The target is a Pseudomonas protein containing an Immunity protein 40 domain, and the binder is an antibody Fv. Every structure and binding outcome here comes from computation, and none has been measured.

Target sequence: MVIFWSEEIDAILDAGDSLESSGVRNWALTPVQAIDAIVRLSDAGVAILGGDVYVLGLGHVEQDYNSWFCNKDNFESEADFVVRSALEAREYVECYGVSNDGVFFALVPRA

Starting design: VH: EVQLQQFGAELVKPGASVKISCKASGYNFTSYFMDWVKQSHGKSLEWIGDIFAGAGLAVYNQKFKGKATLTVDKSSSTAYMELRSLTSEDTAIYYCARSENMTLDHWGQGTSVTVSS VL: DIVMTQSPSSLSVSAGEKVTMSCKSSQSLLHKPVKKDKLAWYQQKPGQPPKLLISGANIRASGVPDRFTGSGSGTDFTLTISSVQAEDLAVYYCQNPNVGLATFGAGTKLELK

Residues are numbered sequentially along each chain, not by an antibody convention. In the starting design, heavy-chain Phe33, Phe52 and Leu57 cover a helical patch of target Ile35, Asp36 and Val39. Phe33 also reaches target Arg90 on another helix, where heavy-chain Asp50 forms a salt bridge. Farther along that helix, heavy-chain Met102 and light-chain CDR-L1 gather around target Glu91 to Tyr96. Each new design is made from the best so far, the incumbent, and compared with it.

Is predicted binding gained or reduced with heavy-chain F33Q and N101K plus light-chain V99W? Greatly reduced. In the incumbent, Phe33 lies against target Ile35, Val39 and Arg90, Asn101 against target Val98, and Val99 against target Arg90. The new design cannot be placed reliably. Losing an aromatic ring or crowding Arg90 could hurt, but the mutations cannot be judged separately.

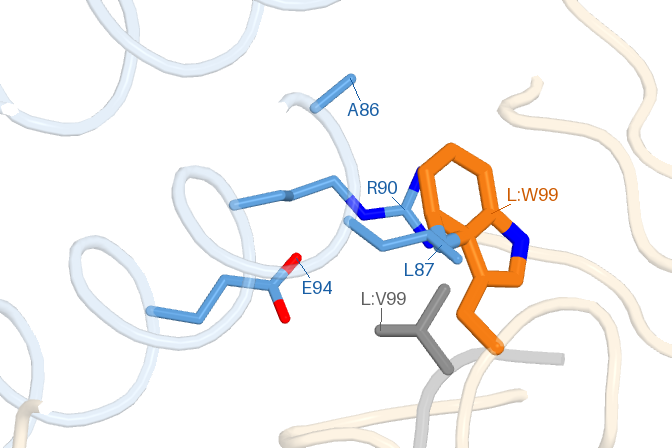
Light-chain V99W near target Leu87, Arg90 and Glu94, with the old side chain gray, the new one orange and target residues blue. Dashes in these pictures mark polar contacts in a single prediction; the text goes by what most predictions agree on, which may be fewer bonds.

Would you expect heavy-chain D50W with light-chain K36L and K38Y to bind less or more avidly than the incumbent? Less avidly, by the prediction. These mutations remove the charges behind the salt bridges from Asp50 to target Arg90 and from Lys38 to target Glu91, and replace Lys36 beside target Cys95. Lost charge pairing is a plausible cause, though no dependable pose shows what the replacements do.

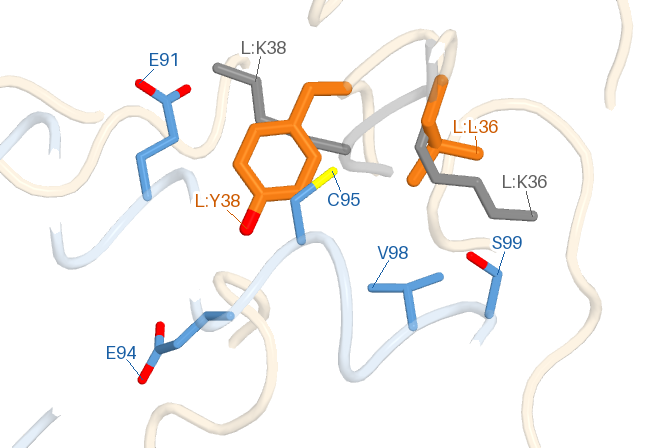
Light-chain K38Y and K36L near target Glu91, Cys95 and Val98.

With heavy-chain F33L, G54S and N101P, does the binder become less sticky toward the target? Yes, it is predicted to be far less sticky. Leucine shrinks the side chain facing target Ile35, Val39 and Arg90, and proline constrains CDR-H3 beside target Val98. Gly54 has no lasting contact to lose. The new pose is uncertain, and any of these mutations could be responsible.

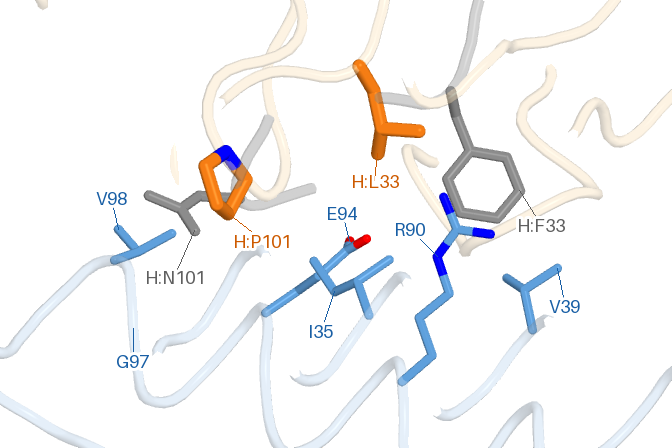
Heavy-chain F33L and N101P near target Ile35, Val39, Arg90 and Val98.

Rank heavy-chain G54V against the incumbent: which is predicted to bind more strongly? The incumbent, by a wide margin. Gly54 in CDR-H2 makes no consistent target contact, and the valine design finds no convincing pose, so contacts offer no explanation. Valine branches right beside the backbone, which this loop may tolerate poorly.

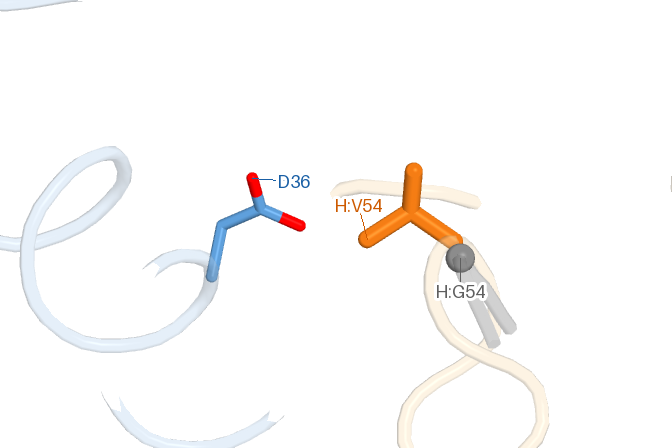
Heavy-chain G54V near target Asp36.

Is computed binding gained or reduced with heavy-chain A55H? Reduced. Ala55 only grazes target Val39, and with histidine the binder's position becomes uncertain. A larger, more polar ring may fit badly there, but that is conjecture.

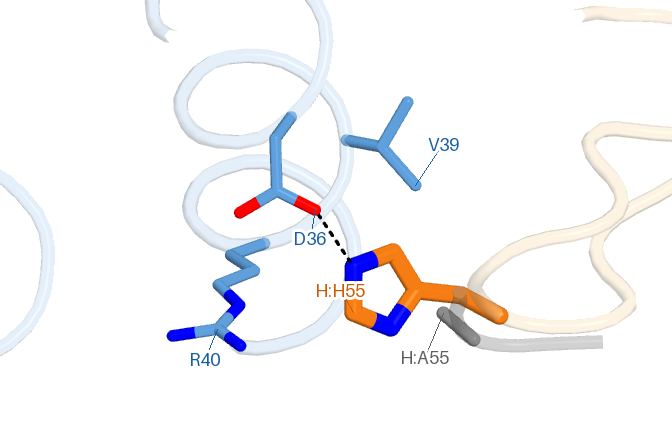
Heavy-chain A55H near target Asp36, Val39 and Arg40.

Can you tell whether heavy-chain G54L binds less or more avidly than the incumbent? Far more avidly, the prediction says, and it becomes the incumbent. Where glycine offers nothing, Leu54 rests against target Asp36. Heavy-chain Leu57 also reaches target Arg40 and Asp43, although heavy-chain Phe52 leaves target Val39. Leucine branches one carbon farther out than valine, so it may reach the helix without crowding its own backbone.

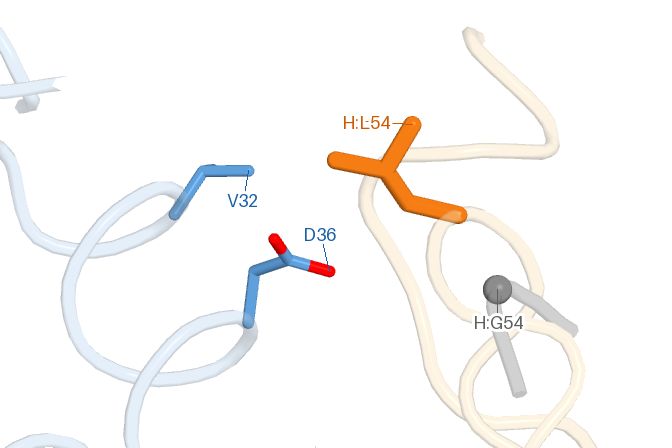
Heavy-chain G54L near target Val32 and Asp36.

Do heavy-chain L54W and N101F make the binder less sticky? Yes, much less in the model. Trp54 lies on target Arg40 and Asp43 instead of Asp36. Phe101 meets target Pro31, Gly97 and Val98, whereas asparagine only brushes Glu94 and Cys95. Meanwhile, heavy-chain Phe52 trades target Ile35 for Val39, and heavy-chain Leu57 loses target Val39 and Arg40. The large rings find new partners, but perhaps by displacing a better fit.

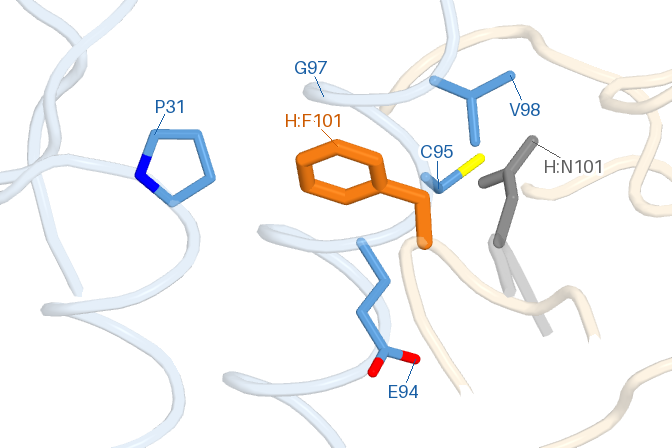
Heavy-chain N101F near target Pro31, Gly97 and Val98.

Which has the stronger predicted binding, the incumbent or a design with light-chain V34A and N98R? The new design, which takes over. Ala34 gives up most of valine's contact with target Cys95 and Tyr96. Arg98, however, forms salt bridges with target Glu88 and Glu91, where asparagine scarcely reaches Glu91. Light-chain Lys38 loses its own bridge to that glutamate, and heavy-chain Ser99 gains a hydrogen bond to target Arg90. A long, positive side chain suits this acidic patch and may drive the gain, though neither mutation is tested alone.

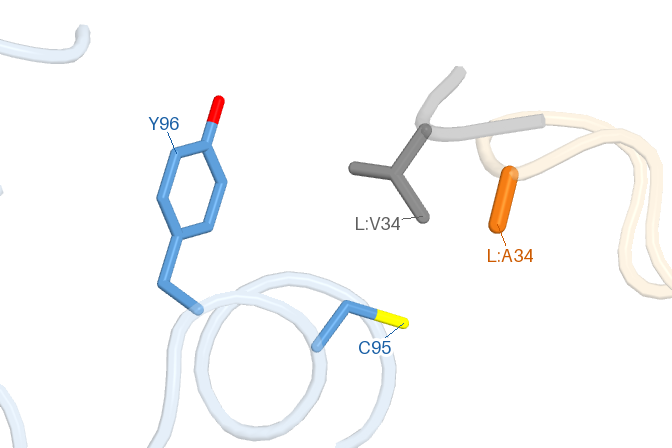
Light-chain V34A near target Cys95 and Tyr96.

Is modelled binding gained or reduced with heavy-chain L54E, N101S and M102L? Sharply reduced. Glu54 keeps only a faint touch on target Asp36, whose negative charge may repel it. Ser101 gains a hydrogen bond to the backbone of target Glu94. Leu102 touches target Glu91 and Glu94, but lacks the contact with Arg90 and the backbone hydrogen bond to Glu94 seen with methionine. The cost could lie in either loop.

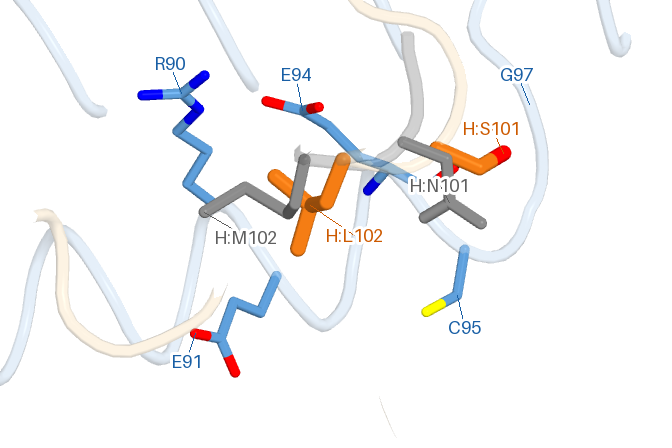
Heavy-chain M102L and N101S near target Arg90, Glu91 and Glu94.

Would you say heavy-chain F52W with light-chain H31Y and R98K binds less or more avidly than the incumbent? About equally avidly by computation, so the incumbent stays. Trp52 keeps phenylalanine's partners, adding target Val32 and a hydrogen bond to target Asp36. Tyr31 hydrogen-bonds to the backbone of target Tyr92, where histidine bonds to Glu91. Lys98 retains the bridge to target Glu91 but not Glu88, and light-chain Lys38 pairs with Glu91 again. Gains and losses may cancel.

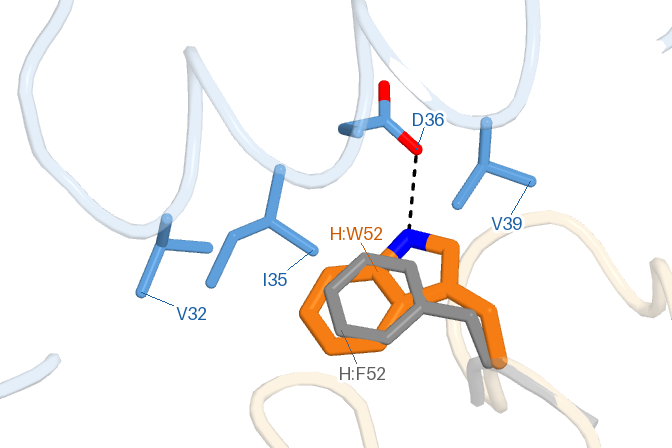
Heavy-chain F52W near target Val32, Ile35, Asp36 and Val39.

With heavy-chain L54Y and M102Y, is the binder less sticky? Yes, the predicted drop is large. Leu54 sits against target Asp36 and Met102 against target Arg90 and Glu91, while the tyrosine design has no trustworthy pose. Rigid rings may be too bulky for one or both sites.

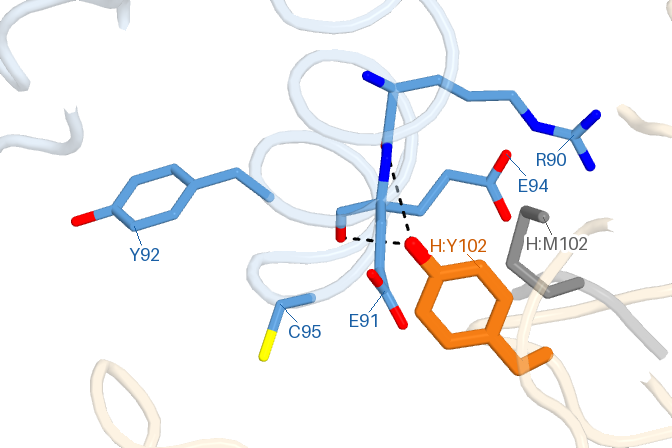
Heavy-chain M102Y near target Arg90, Glu91 and Glu94.

Set heavy-chain M102L alone against the incumbent: which should bind more strongly? The incumbent is predicted to be far stronger. Methionine lies along target Arg90 and Glu91, and its backbone hydrogen-bonds to target Glu94. Leucine keeps only a packing contact with Glu94. In these surroundings, the flexible, unbranched side chain seems to follow the helix better.

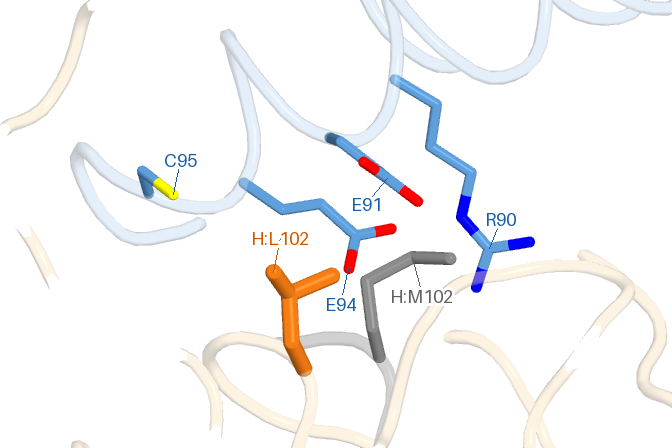
Heavy-chain M102L near target Arg90, Glu91 and Glu94.

Is predicted binding gained or reduced with heavy-chain F33W and A55W? Heavily reduced. Phe33 already spans target Ile35, Val39 and Arg90, while Ala55 skims target Asp36, Val39 and Arg40. With both enlarged, no reliable pose emerges. Crowding is a reasonable guess, but it cannot be assigned to either position.

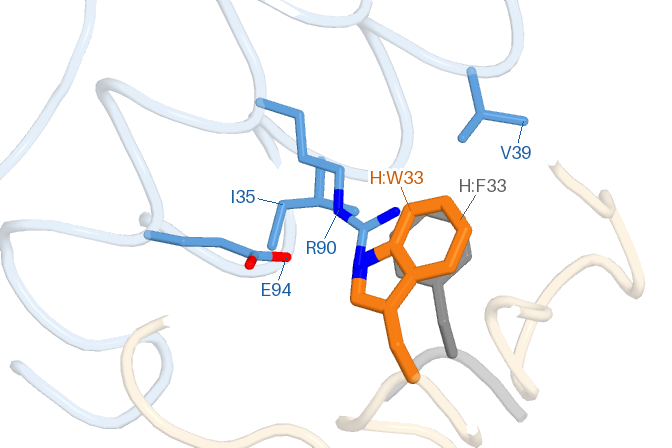
Heavy-chain F33W near target Ile35, Val39 and Arg90.

Do you expect heavy-chain L57H and M102L with light-chain K38L to bind less or more avidly than the incumbent? More avidly, according to the model, and this design is carried forward. His57 keeps target Val39 but releases Arg40 and Asp43. Leu102 shifts from methionine's target partners, Arg90 and Glu91, to lie against Glu94 and Cys95. Leu38 settles on target Glu91 and Cys95, where lysine only grazes Cys95. Elsewhere, heavy-chain Val59 gains target Leu87 and heavy-chain Glu100 hydrogen-bonds to target Ser99, while heavy-chain Phe33 and Phe52 leave target Val39.

Since M102L alone is predicted to be costly, one or both accompanying mutations apparently compensate for it or change its fit. The leucines may together make a snug nonpolar surface around target Cys95.

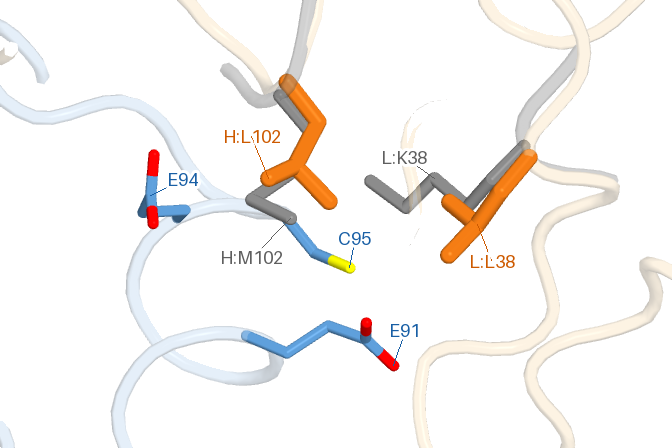
Heavy-chain M102L and light-chain K38L near target Glu91, Glu94 and Cys95, with the old binder laid onto the new pose.

Does light-chain K36F leave the binder less sticky? Yes, far less sticky in the prediction. Lys36 hydrogen-bonds to the backbone of target Cys95, whereas phenylalanine leans on target Val98. The bond from heavy-chain Glu100 to target Ser99 also disappears. Backbone carbonyls near the end of a helix welcome a positive hydrogen-bond donor, and a nonpolar contact seems a poor substitute.

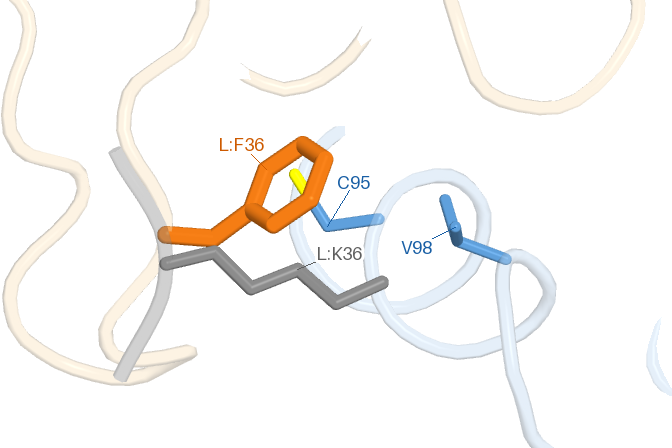
Light-chain K36F near target Cys95 and Val98.

Rank heavy-chain F33D against the incumbent: which has the stronger computed binding? The incumbent, by far. Phe33 lies against target Ile35, Arg90 and Glu94. Aspartate gains a salt bridge to Arg90, but gives up that packing and sits close to the like charge of Glu94. Light-chain Ala34, Lys35 and Val99 also lose their respective contacts with target Tyr92, Asn66 and Arg90. The new bridge apparently cannot repay the lost ring and the likely repulsion.

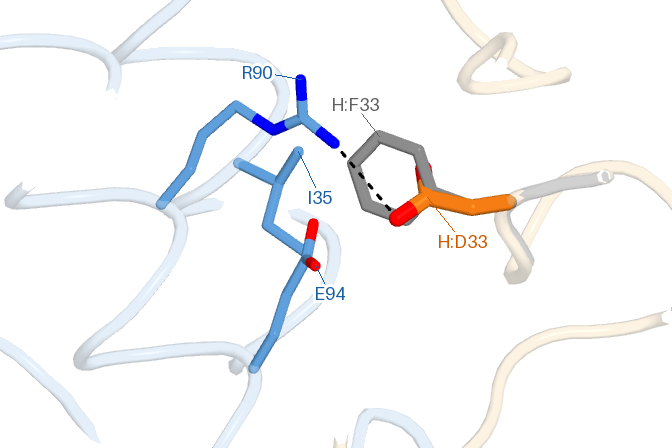
Heavy-chain F33D near target Ile35, Arg90 and Glu94.

The best design overall carries heavy-chain G54L, L57H and M102L with light-chain V34A, K38L and N98R. It has a confidently modelled interface and is predicted to bind far better than the start.

Final design: VH: EVQLQQFGAELVKPGASVKISCKASGYNFTSYFMDWVKQSHGKSLEWIGDIFALAGHAVYNQKFKGKATLTVDKSSSTAYMELRSLTSEDTAIYYCARSENLTLDHWGQGTSVTVSS VL: DIVMTQSPSSLSVSAGEKVTMSCKSSQSLLHKPAKKDLLAWYQQKPGQPPKLLISGANIRASGVPDRFTGSGSGTDFTLTISSVQAEDLAVYYCQNPRVGLATFGAGTKLELK

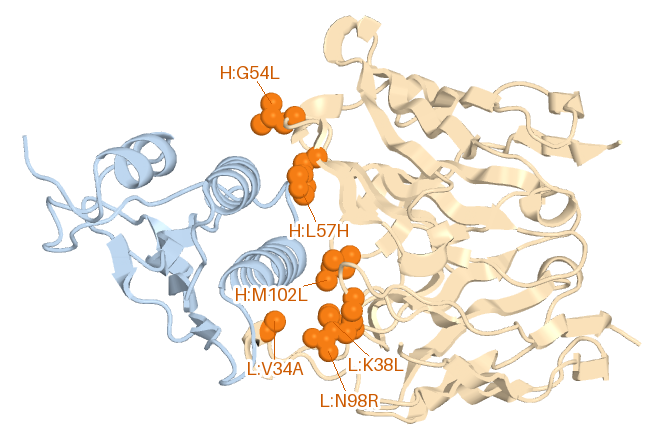
The whole final complex, with the target pale blue, the binder pale orange and the side chains that differ from the start as orange spheres.

The predictions favor a binder that spans both target helices with moderately sized nonpolar side chains. Phenylalanine at heavy-chain 33 links target Ile35 to Arg90 and Glu94, and every design replacing it fares much worse. An aromatic ring at heavy-chain 52 and leucine at heavy-chain 54 cover target Ile35 and Asp36. Leucine at heavy-chain 102 is favored beside target Cys95 when accompanied by light-chain Leu38 and heavy-chain His57, with methionine preferred before those changes.

Around this packing, the favored design matches the target's polar groups: heavy-chain Asp50 pairs with target Arg90, light-chain Arg98 and His31 engage target Glu91, and light-chain Lys36 donates a hydrogen bond to the target's Cys95 backbone. The predictions argue against valine at heavy-chain 54, histidine at heavy-chain 55, phenylalanine at light-chain 36 and an acidic residue at heavy-chain 33. Less directly, since those mutations come in combinations, they also discourage large rings at heavy-chain 54, 101 and 102.